The target is the RCK N-terminal domain-containing protein from Paenibacillaceae.

Target sequence: MNKHENVILVSAPNLRGEQFVRALLHRHIPFAAIVNNEQEYERLLGLGVETIIAVDTSDEGVWPAAPDIGIGRVYLFERSLNQICRYLLICRKWSNNPIYVITEQVRPKLMYRGLGANYVIYASGQDSNFLITDEMTDHESTGEDDTK

Starting nanobody, numbered sequentially along the chain as shown: DVQLVESGGGLVQPGGSLRLSCAASGRTFSDYSMGWFRQAPGKAREFVVAIRPGGRTYDAVSLEGRFTISRDNAKNTVYLQINSLRPEDTAVYYCASSPPTVIVYGGFAGVYDYWGQGTLVTVSS

Computed backbone of the complex, before any changes:
Amino acid sequence: MNKHENVILVSAPNLRGEQFVRALLHRHIPFAAIVNNEQEYERLLGLGVETIIAVDTSDEGVWPAAPDIGIGRVYLFERSLNQICRYLLICRKWSNNPIYVITEQVRPKLMYRGLGANYVIYASGQDSNFLITDEMTDHESTGEDDTK
Amino acid sequence: DVQLVESGGGLVQPGGSLRLSCAASGRTFSDYSMGWFRQAPGKAREFVVAIRPGGRTYDAVSLEGRFTISRDNAKNTVYLQINSLRPEDTAVYYCASSPPTVIVYGGFAGVYDYWGQGTLVTVSS
Repeated sequence: MNKHENVILVSAPNLRGEQFVRALLHRHIPFAAIVNNEQEYERLLGLGVETIIAVDTSDEGVWPAAPDIGIGRVYLFERSLNQICRYLLICRKWSNNPIYVITEQVRPKLMYRGLGANYVIYASGQDSNFLITDEMTDHESTGEDDTK
Repeated sequence: DVQLVESGGGLVQPGGSLRLSCAASGRTFSDYSMGWFRQAPGKAREFVVAIRPGGRTYDAVSLEGRFTISRDNAKNTVYLQINSLRPEDTAVYYCASSPPTVIVYGGFAGVYDYWGQGTLVTVSS
């Protein structure tokens, strides 16, 4: 057995997130996607994403327990403040594994970390490939773009 | 080629109970998530309850636990038990199934790829 018991979880609500998903698909890296609306669901299905976790985030009283699949590293691309905050609260309940927030917004890092993020990446430009070299248990070449 | 057929609808009095069935043909039932939705006259279709292949269930909080889903994989059948029926439960009830790789929490109807024709439940004195 040569893959992790847990799978990468991705929220890809924007172009940068979509590029990350395409890179995972191209490299045949196992992952699941989280969506909270039908438009994102259909977009990811059209890209060929096989495992999609669809969550209604609008009513905090119905947020689910962890899925039956094991959740590994989590990558949350921010499209809106409401969505990223709800995803952080949900995903932190599901797993203690690292949560990465990738954002183009200029928000205090402590805001994301207070909700459960481990790493906050303030992205500029369009390239998400540096995240892929994050077969993250391999410490030889990656992870340099964590901005504080 | 996949068909879902609901049955068990009818006229019931307020406070009564009813059990709906959904029989599947043309696919291996045990590998799929199954759900119940309903649509009252003049309203949008609404999520009621779902069950995953492993047996875990999820229901709409607004329905106060009055709706219970179960499955019998040997009979390729899903059931909906409705208790303490109210006039506002009057609706056409639909059975649906989703692809086996989708984990659905809540009423994302667009992730269900097969639907039954529905069975009418009328709650009236």

Every structure and every effect on binding described here is computed, a reasoned estimate from a prediction model, and none has been measured.

The first round makes the mutation p.Tyr105His in CDR3. In the starting design, the binder's Tyr105 packs against the target's Ile53, Val55, Pro64 and Pro67, while its backbone pairs with the backbones of the target's Ala54 and Asp56. The change is expected to hurt, and the starting design remains the best design so far. The model no longer settles on a reliable pose, so the contacts of His105 cannot be read. Histidine is smaller and more polar than tyrosine, which probably suits this largely apolar patch less well.

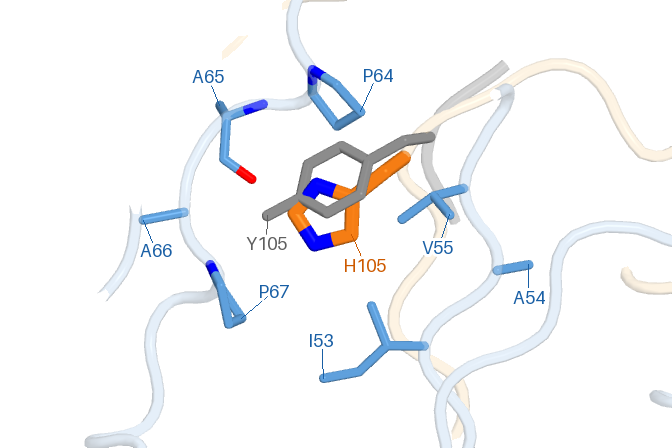
Close-up of p.Tyr105His, with the old side chain in gray, the new one in orange and target residues, among them Ile53, Val55, Pro64 and Pro67, in blue. In every panel, a dashed line is a polar contact in that particular model; the text goes by what most predictions agree on, which may be fewer bonds.

The next round combines p.Phe108Tyr + p.Val111Leu, both in CDR3. The binder's Phe108 rests on the target's Asn36, Asn37 and Ala54, and its Val111 lies against the target's Tyr41. With both mutations in place, the modelled interface deteriorates, and neither is kept. The predicted pose is again too uncertain to show what Tyr108 and Leu111 touch. One adds a polar hydroxyl and the other a little bulk, but the pair was tried only together, so the blame cannot be divided.

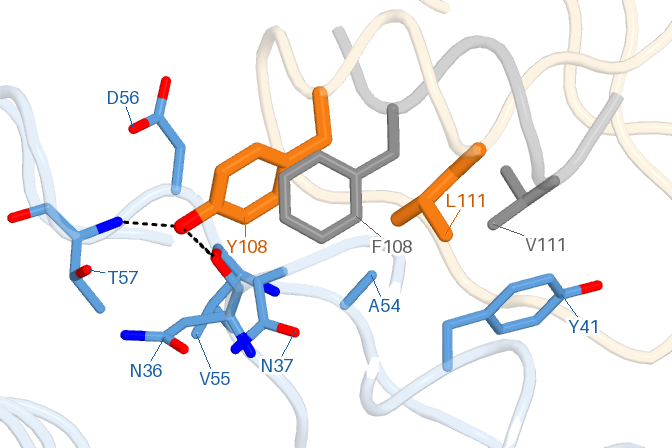
Close-up of p.Phe108Tyr + p.Val111Leu, with the target's Asn36, Asn37, Tyr41 and Ala54 among the residues drawn.

Round three tests p.Pro99Leu, near the start of CDR3. The binder's Pro99 has no steady contact with the target. This single mutation is expected to help, and by a large margin; it is carried forward. Leu99 now packs against the target's Leu45, a helix residue. Elsewhere, the backbone of the binder's Thr101 pairs with that of the target's Ile52, Val111 reaches the target's Ala54, and Asp113 forms a hydrogen bond to the target's Tyr41. A likely reason is that leucine brings an apolar side chain to an apolar neighbour.

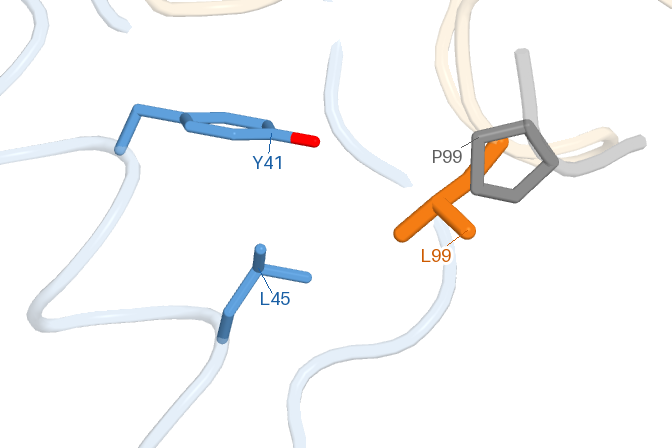
Close-up of p.Pro99Leu, with the target's Tyr41 and Leu45.

With Leu99 in place, round four introduces p.Gly110Phe. The binder's Gly110, in CDR3, makes only slight contact with the target's Glu38 and Tyr41. The modelled interface deteriorates, and Gly110 is retained. Phe110 does gain contacts, packing on the target's Asn37, Glu38 and Tyr41, and the binder's Tyr105 now also touches the target's Trp94. Against this, Val111 loses the target's Ala54 and Asp113 loses its hydrogen bond to the target's Tyr41. The contacts alone do not show why the balance is unfavourable.

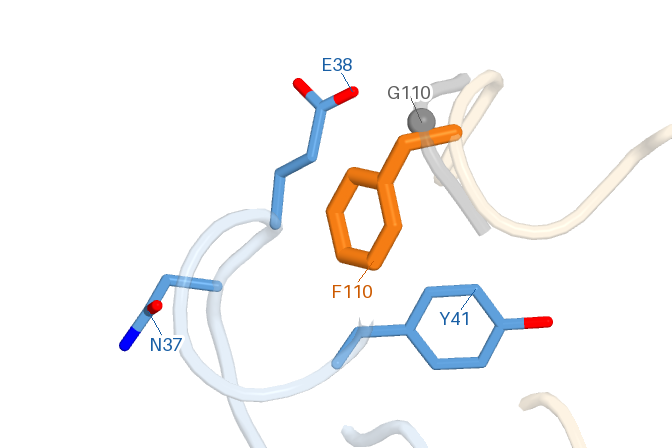
Close-up of p.Gly110Phe, with the target's Asn37, Glu38 and Tyr41.

Round five joins four mutations: p.Arg52Lys + p.Thr101Leu + p.Tyr105Trp + p.Gly106Met. In the best design so far, the binder's Arg52, in CDR2, forms a salt bridge with the target's Asp68. In CDR3, the side chain of Thr101 hydrogen-bonds to the backbone of the target's Glu50, Tyr105 keeps its apolar patch and backbone pairing, and Gly106 lies close to the target's Asp56 with little contact. Together the changes are expected to hurt badly, and none is carried forward. No dependable pose emerges from which to read new contacts. Leucine cannot replace the hydrogen bond of the Thr101 side chain, which may contribute, though four changes at once leave the cause open.

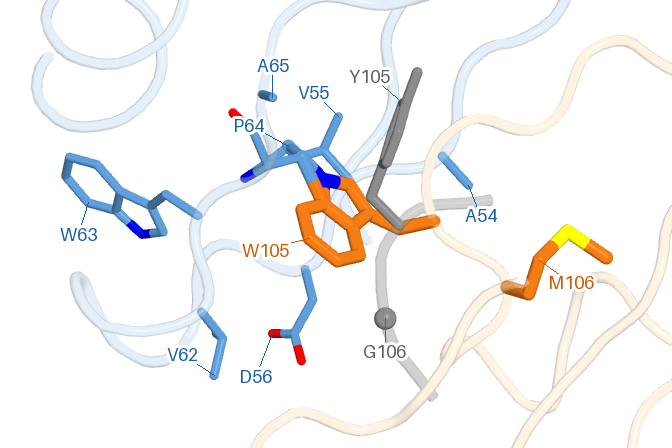
Close-up of p.Tyr105Trp and p.Gly106Met, with the target's Val55, Asp56, Pro64 and Ala65 among the residues drawn.

Next comes p.Gly106Glu + p.Gly110Arg. Both glycines are in CDR3 and touch the target only lightly, Gly106 at the target's Asp56 and Gly110 at its Glu38 and Tyr41. The modelled interface deteriorates sharply, so both glycines stay. The new side chains have no trustworthy placement. Glu106 would bring a negative charge near the negative Asp56 of the target, a plausible source of repulsion, but the effect of Arg110 cannot be separated from it.

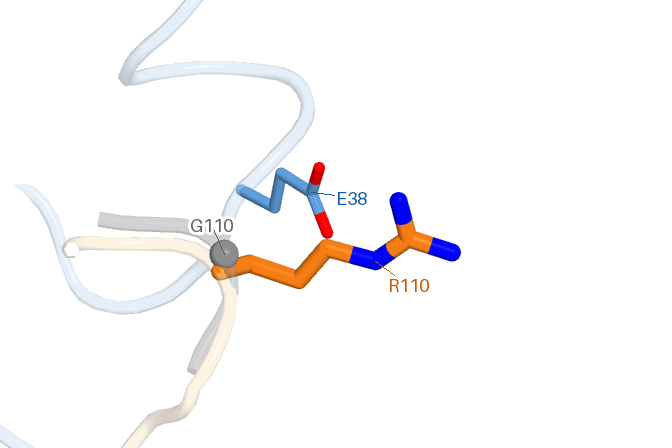
Close-up of p.Gly110Arg, the variant laid onto the earlier design's pose, with the target's Glu38.

Round seven pairs p.Arg52Lys + p.Val104Trp. The binder's Arg52 still holds its salt bridge with the target's Asp68, while Val104, in CDR3, just grazes the target's Ala54. The pair is expected to hurt strongly and is not kept. The model offers no reliable view of either new residue. Lysine preserves the positive charge, whereas tryptophan is far larger than valine and may be hard to accommodate; even so, the two effects are not isolated.

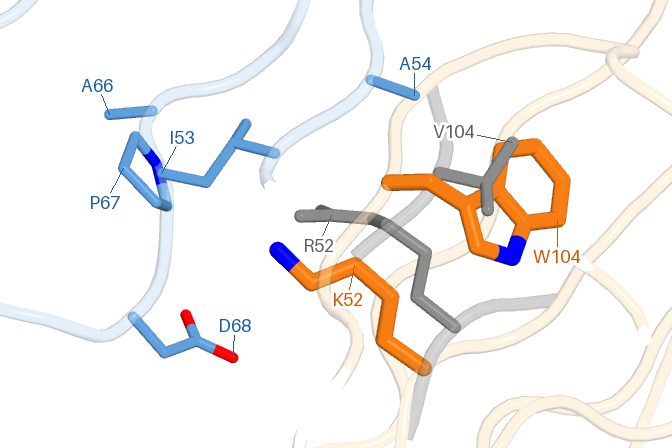
Close-up of p.Val104Trp and p.Arg52Lys, with the target's Ile53, Ala54, Ala66, Pro67 and Asp68.

Round eight makes p.Leu99Ile + p.Asp113Tyr. Here the binder's Leu99 packs on the target's Leu45, and its Asp113 hydrogen-bonds to the target's Tyr41. A large loss is predicted for the double mutant, and the best design so far is unchanged. Its contacts cannot be assigned with confidence. Isoleucine is as apolar as leucine but differently shaped, while tyrosine removes the aspartate's charge and adds bulk. Which of these matters more is unresolved.

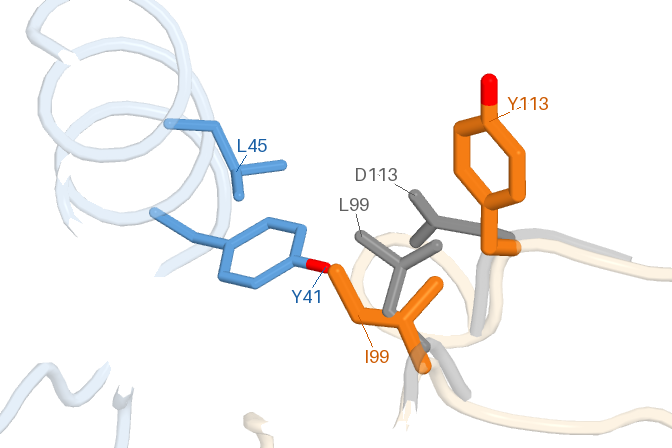
Close-up of p.Leu99Ile + p.Asp113Tyr, the variant laid onto the earlier design's pose, with the target's Tyr41 and Leu45.

In round nine, p.Val104Leu is the only mutation. The binder's Val104 again starts with no more than a light touch on the target's Ala54. The modelled interface deteriorates, and valine is retained. Leu104 brushes the target's Tyr41 and Ile52 instead, the whole pose shifts, and the backbone pairing between the binder's Thr101 and the target's Ile52 disappears. The extra bulk of leucine may disturb the loop more than its light contacts repay.

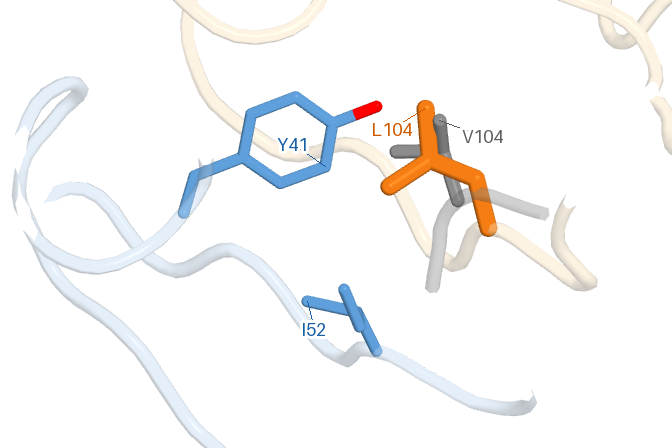
Close-up of p.Val104Leu, the old binder laid onto the new pose, with the target's Tyr41 and Ile52.

Round ten combines p.Phe29Ile + p.Arg56Ser + p.Gly110Phe + p.Asp113Thr. The binder's Phe29, in CDR1, has no steady target contact, and Arg56, in CDR2, only skims the target's Ala66. Gly110 lightly meets the target's Glu38 and Tyr41, and Asp113 hydrogen-bonds to that same Tyr41. This combination is expected to help, and all four mutations are carried forward. Phe110 packs on the target's Asn37, Glu38 and Tyr41; Thr113 makes slight contact with Tyr41; Ile29 and Ser56 have no steady contact. The binder's Tyr105 gains the target's Ala65, while Val111 loses Ala54. Phe110 has the same partners as when it was tried alone and fared worse, so the contacts do not explain the difference, and no single mutation can take the credit.

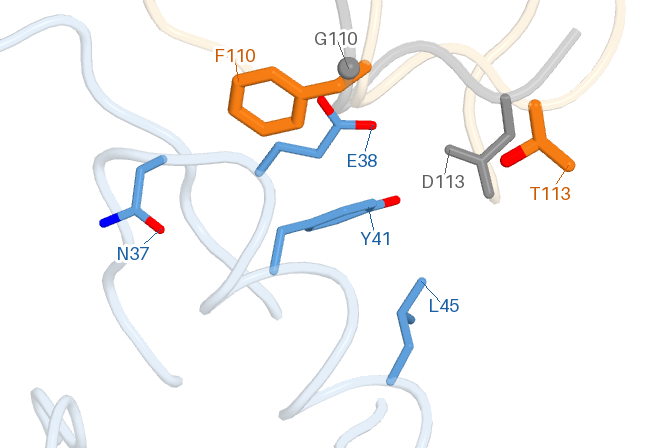
Close-up of p.Gly110Phe and p.Asp113Thr, with the target's Asn37, Glu38, Tyr41 and Leu45.

From this new design, round eleven makes p.Thr101Arg + p.Val102Ile. The side chain of the binder's Thr101 hydrogen-bonds to the backbone of the target's Glu50, and its backbone pairs with that of Ile52; the neighbouring Val102 packs on the target's Tyr41. The modelled interface improves, and both mutations are kept. Arg101 forms a salt bridge with the target's Glu50, packs on Glu50 and Thr51, and keeps the backbone pairing with Ile52. Ile102 covers both Tyr41 and Ile52, and the binder's Ile103 gains packing on the target's Ile69, although Tyr105 gives up Ala65. The opposite charges of Arg101 and Glu50 offer a likely reason, but Ile102 may share in the gain.

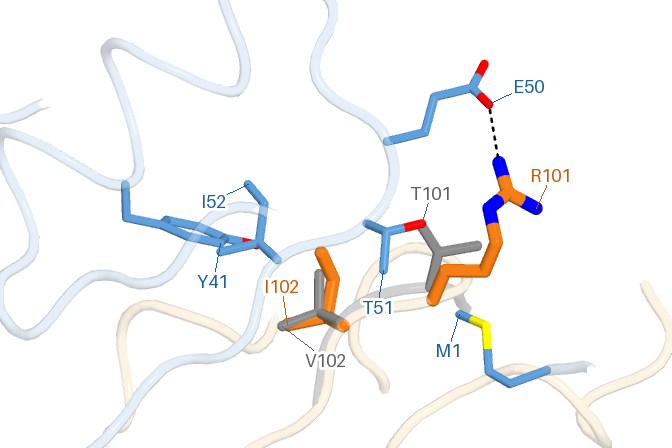
Close-up of p.Thr101Arg + p.Val102Ile, with the target's Tyr41, Glu50, Thr51 and Ile52 among the residues drawn.

Round twelve returns to position 108 with p.Phe108Asn. In the best design so far, the binder's Phe108 packs on the target's Ala54, Val55 and Asp56. The mutation is expected to hurt, and phenylalanine stays. Asn108 only skims Val55 and Asp56. The binder's Arg101 gains a hydrogen bond to the target's Thr51, and Tyr105 regains Ala65, yet these do not make up the predicted loss. Asparagine is smaller and polar, so it probably cannot replace the packing of the aromatic ring.

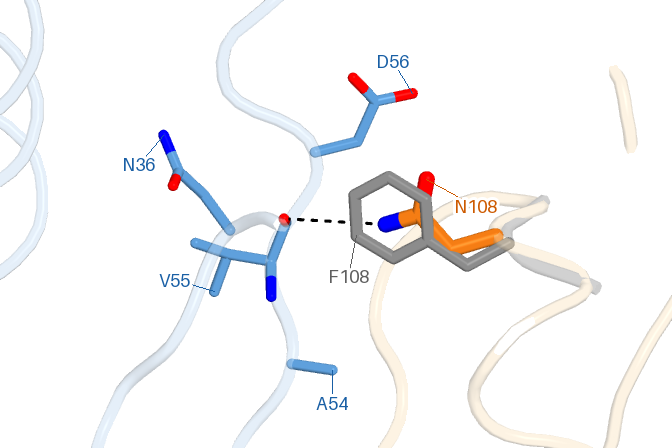
Close-up of p.Phe108Asn, with the target's Asn36, Ala54, Val55 and Asp56.

Round thirteen makes p.Arg52Leu + p.Ile102Phe. By this stage the binder's Arg52 has no steady contact with the target, whereas Ile102 packs on Tyr41 and Ile52. The modelled interface deteriorates greatly, and neither mutation is retained. Leu52 remains without steady contact. Phe102 spreads over the target's Tyr41, Leu45, Glu50, Thr51 and Ile52, but the binder's Arg101 loses its packing on Glu50 and its backbone pairing with Ile52. The larger aromatic side chain may gain its surface at its neighbour's expense.

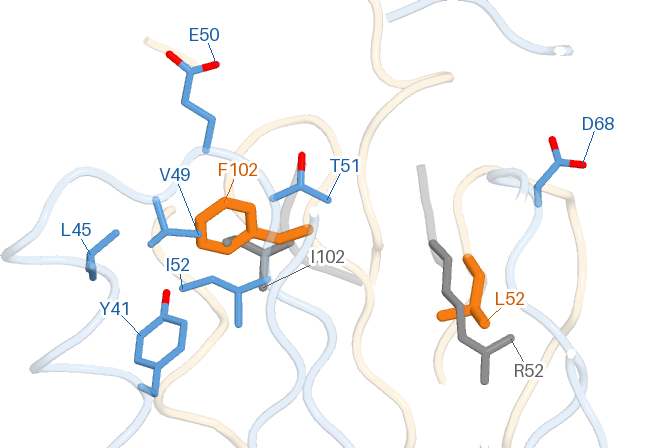
Close-up of p.Ile102Phe and p.Arg52Leu, with the target's Tyr41, Leu45, Glu50, Ile52 and Asp68 among the residues drawn.

Round fourteen brings together p.Arg52His + p.Ile102Tyr + p.Gly106Trp + p.Phe110Asn. Arg52 is still without steady contact; Ile102 covers the target's Tyr41 and Ile52, Gly106 barely meets Asp56, and Phe110 packs on Asn37, Glu38 and Tyr41. The set is expected to hurt severely, and the best design so far stands. The model gives no firm placement for the four new residues. Losing the aromatic ring at position 110 could matter, as could the bulk added at 106, but the round cannot separate them.

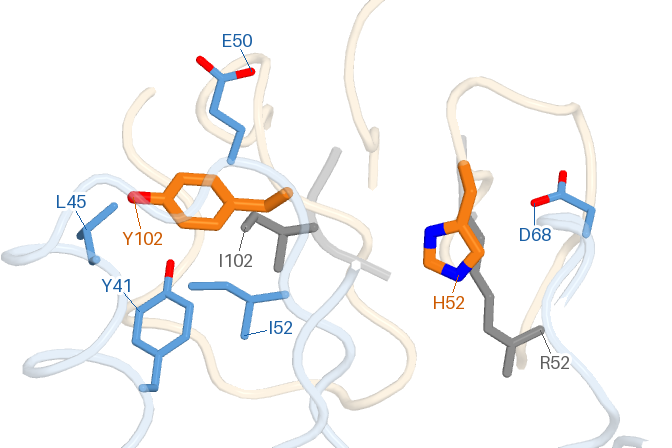
Close-up of p.Ile102Tyr and p.Arg52His, with the target's Tyr41, Leu45, Glu50, Ile52 and Asp68.

Round fifteen tries p.Gly54Glu + p.Tyr58Phe + p.Ile102Glu + p.Tyr105Leu. In CDR2, the binder's Gly54 lightly touches the target's Asp68, and Tyr58 has no steady contact. In CDR3, Ile102 and Tyr105 hold their usual apolar partners. A large deterioration is predicted, and all four mutations are dropped. The binder adopts a different pose, in which Phe58 packs on the target's Glu42 and Leu45 while Glu54, Glu102 and Leu105 have no steady contact. Placing a charged glutamate where isoleucine met an apolar surface is a probable contributor, though not an isolated one.

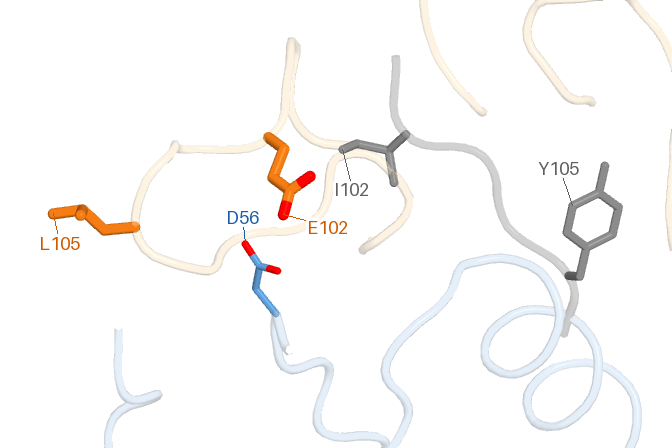
Close-up of p.Tyr105Leu and p.Ile102Glu, the old binder laid onto the new pose, with the target's Asp56.

Round sixteen makes p.Pro100Tyr + p.Phe110Tyr. The binder's Pro100 just touches the target's Glu50, and Phe110 packs on Asn37, Glu38 and Tyr41. The pair is expected to hurt markedly, and neither mutation is kept. Both new tyrosines meet the same target residues as their predecessors, but the pose shifts and the binder's Leu99 loses the target's Leu45. That lost apolar contact may account for part of the result; which tyrosine causes the shift is unclear.

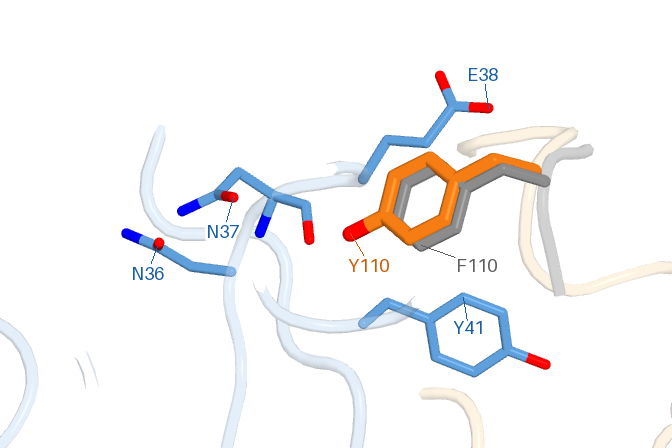
Close-up of p.Phe110Tyr, with the target's Asn36, Asn37, Glu38 and Tyr41.

The best design overall is therefore the one reached in round eleven. It carries p.Phe29Ile + p.Arg56Ser + p.Pro99Leu + p.Thr101Arg + p.Val102Ile + p.Gly110Phe + p.Asp113Thr, and is predicted to be far better than the starting design, with a confidently modelled interface.

Final nanobody sequence: DVQLVESGGGLVQPGGSLRLSCAASGRTISDYSMGWFRQAPGKAREFVVAIRPGGSTYDAVSLEGRFTISRDNAKNTVYLQINSLRPEDTAVYYCASSLPRIIVYGGFAFVYTYWGQGTLVTVSS

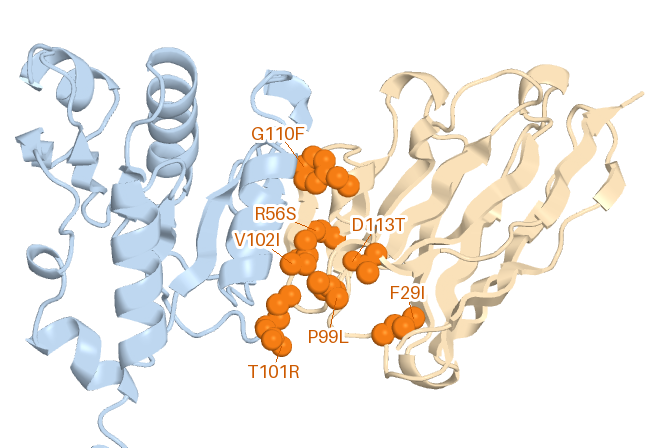
The whole final complex, with the target in pale blue, the binder in pale orange and the side chains that differ from the start as orange spheres.

Taken together, the predictions favor a binder that meets this target mainly through CDR3, with apolar side chains over its apolar surface and a positive charge beside Glu50. Position 99 favors leucine, which reaches the target's Leu45; this is the clearest gain, because the mutation was made alone. Position 101 favors arginine, opposite Glu50, and position 102 a medium-sized aliphatic residue against Tyr41 and Ile52, although these two gains arrived together. Phenylalanine, tyrosine and glutamate at 102 all appear in combinations predicted to be much worse.

Position 105 favors tyrosine, set among Ile53, Val55, Pro64 and Pro67. Histidine alone is predicted to be worse, and tryptophan and leucine occur only in poorer combinations. Position 108 favors phenylalanine: asparagine alone is expected to hurt, while the case against tyrosine is blurred by a second mutation. Ile103 and Val111 also contribute packing in the final model; Ile103 was never varied, and Val111 only alongside Phe108. At 110, phenylalanine is favored only in context, since it fares worse alone but belongs to a successful combination.

Bulk is best avoided at 104, where even leucine is predicted to be worse than valine. Larger residues at Gly106 are also suspect, but every one was tested alongside other changes. The same caution applies to position 52, whose salt bridge with Asp68 is present early but absent from the final model. More contact is not automatically better here: Phe102 touches more of the target than Ile102, yet its combination is predicted to be far worse. A new side chain therefore has to be judged also by whether its neighbours keep their places.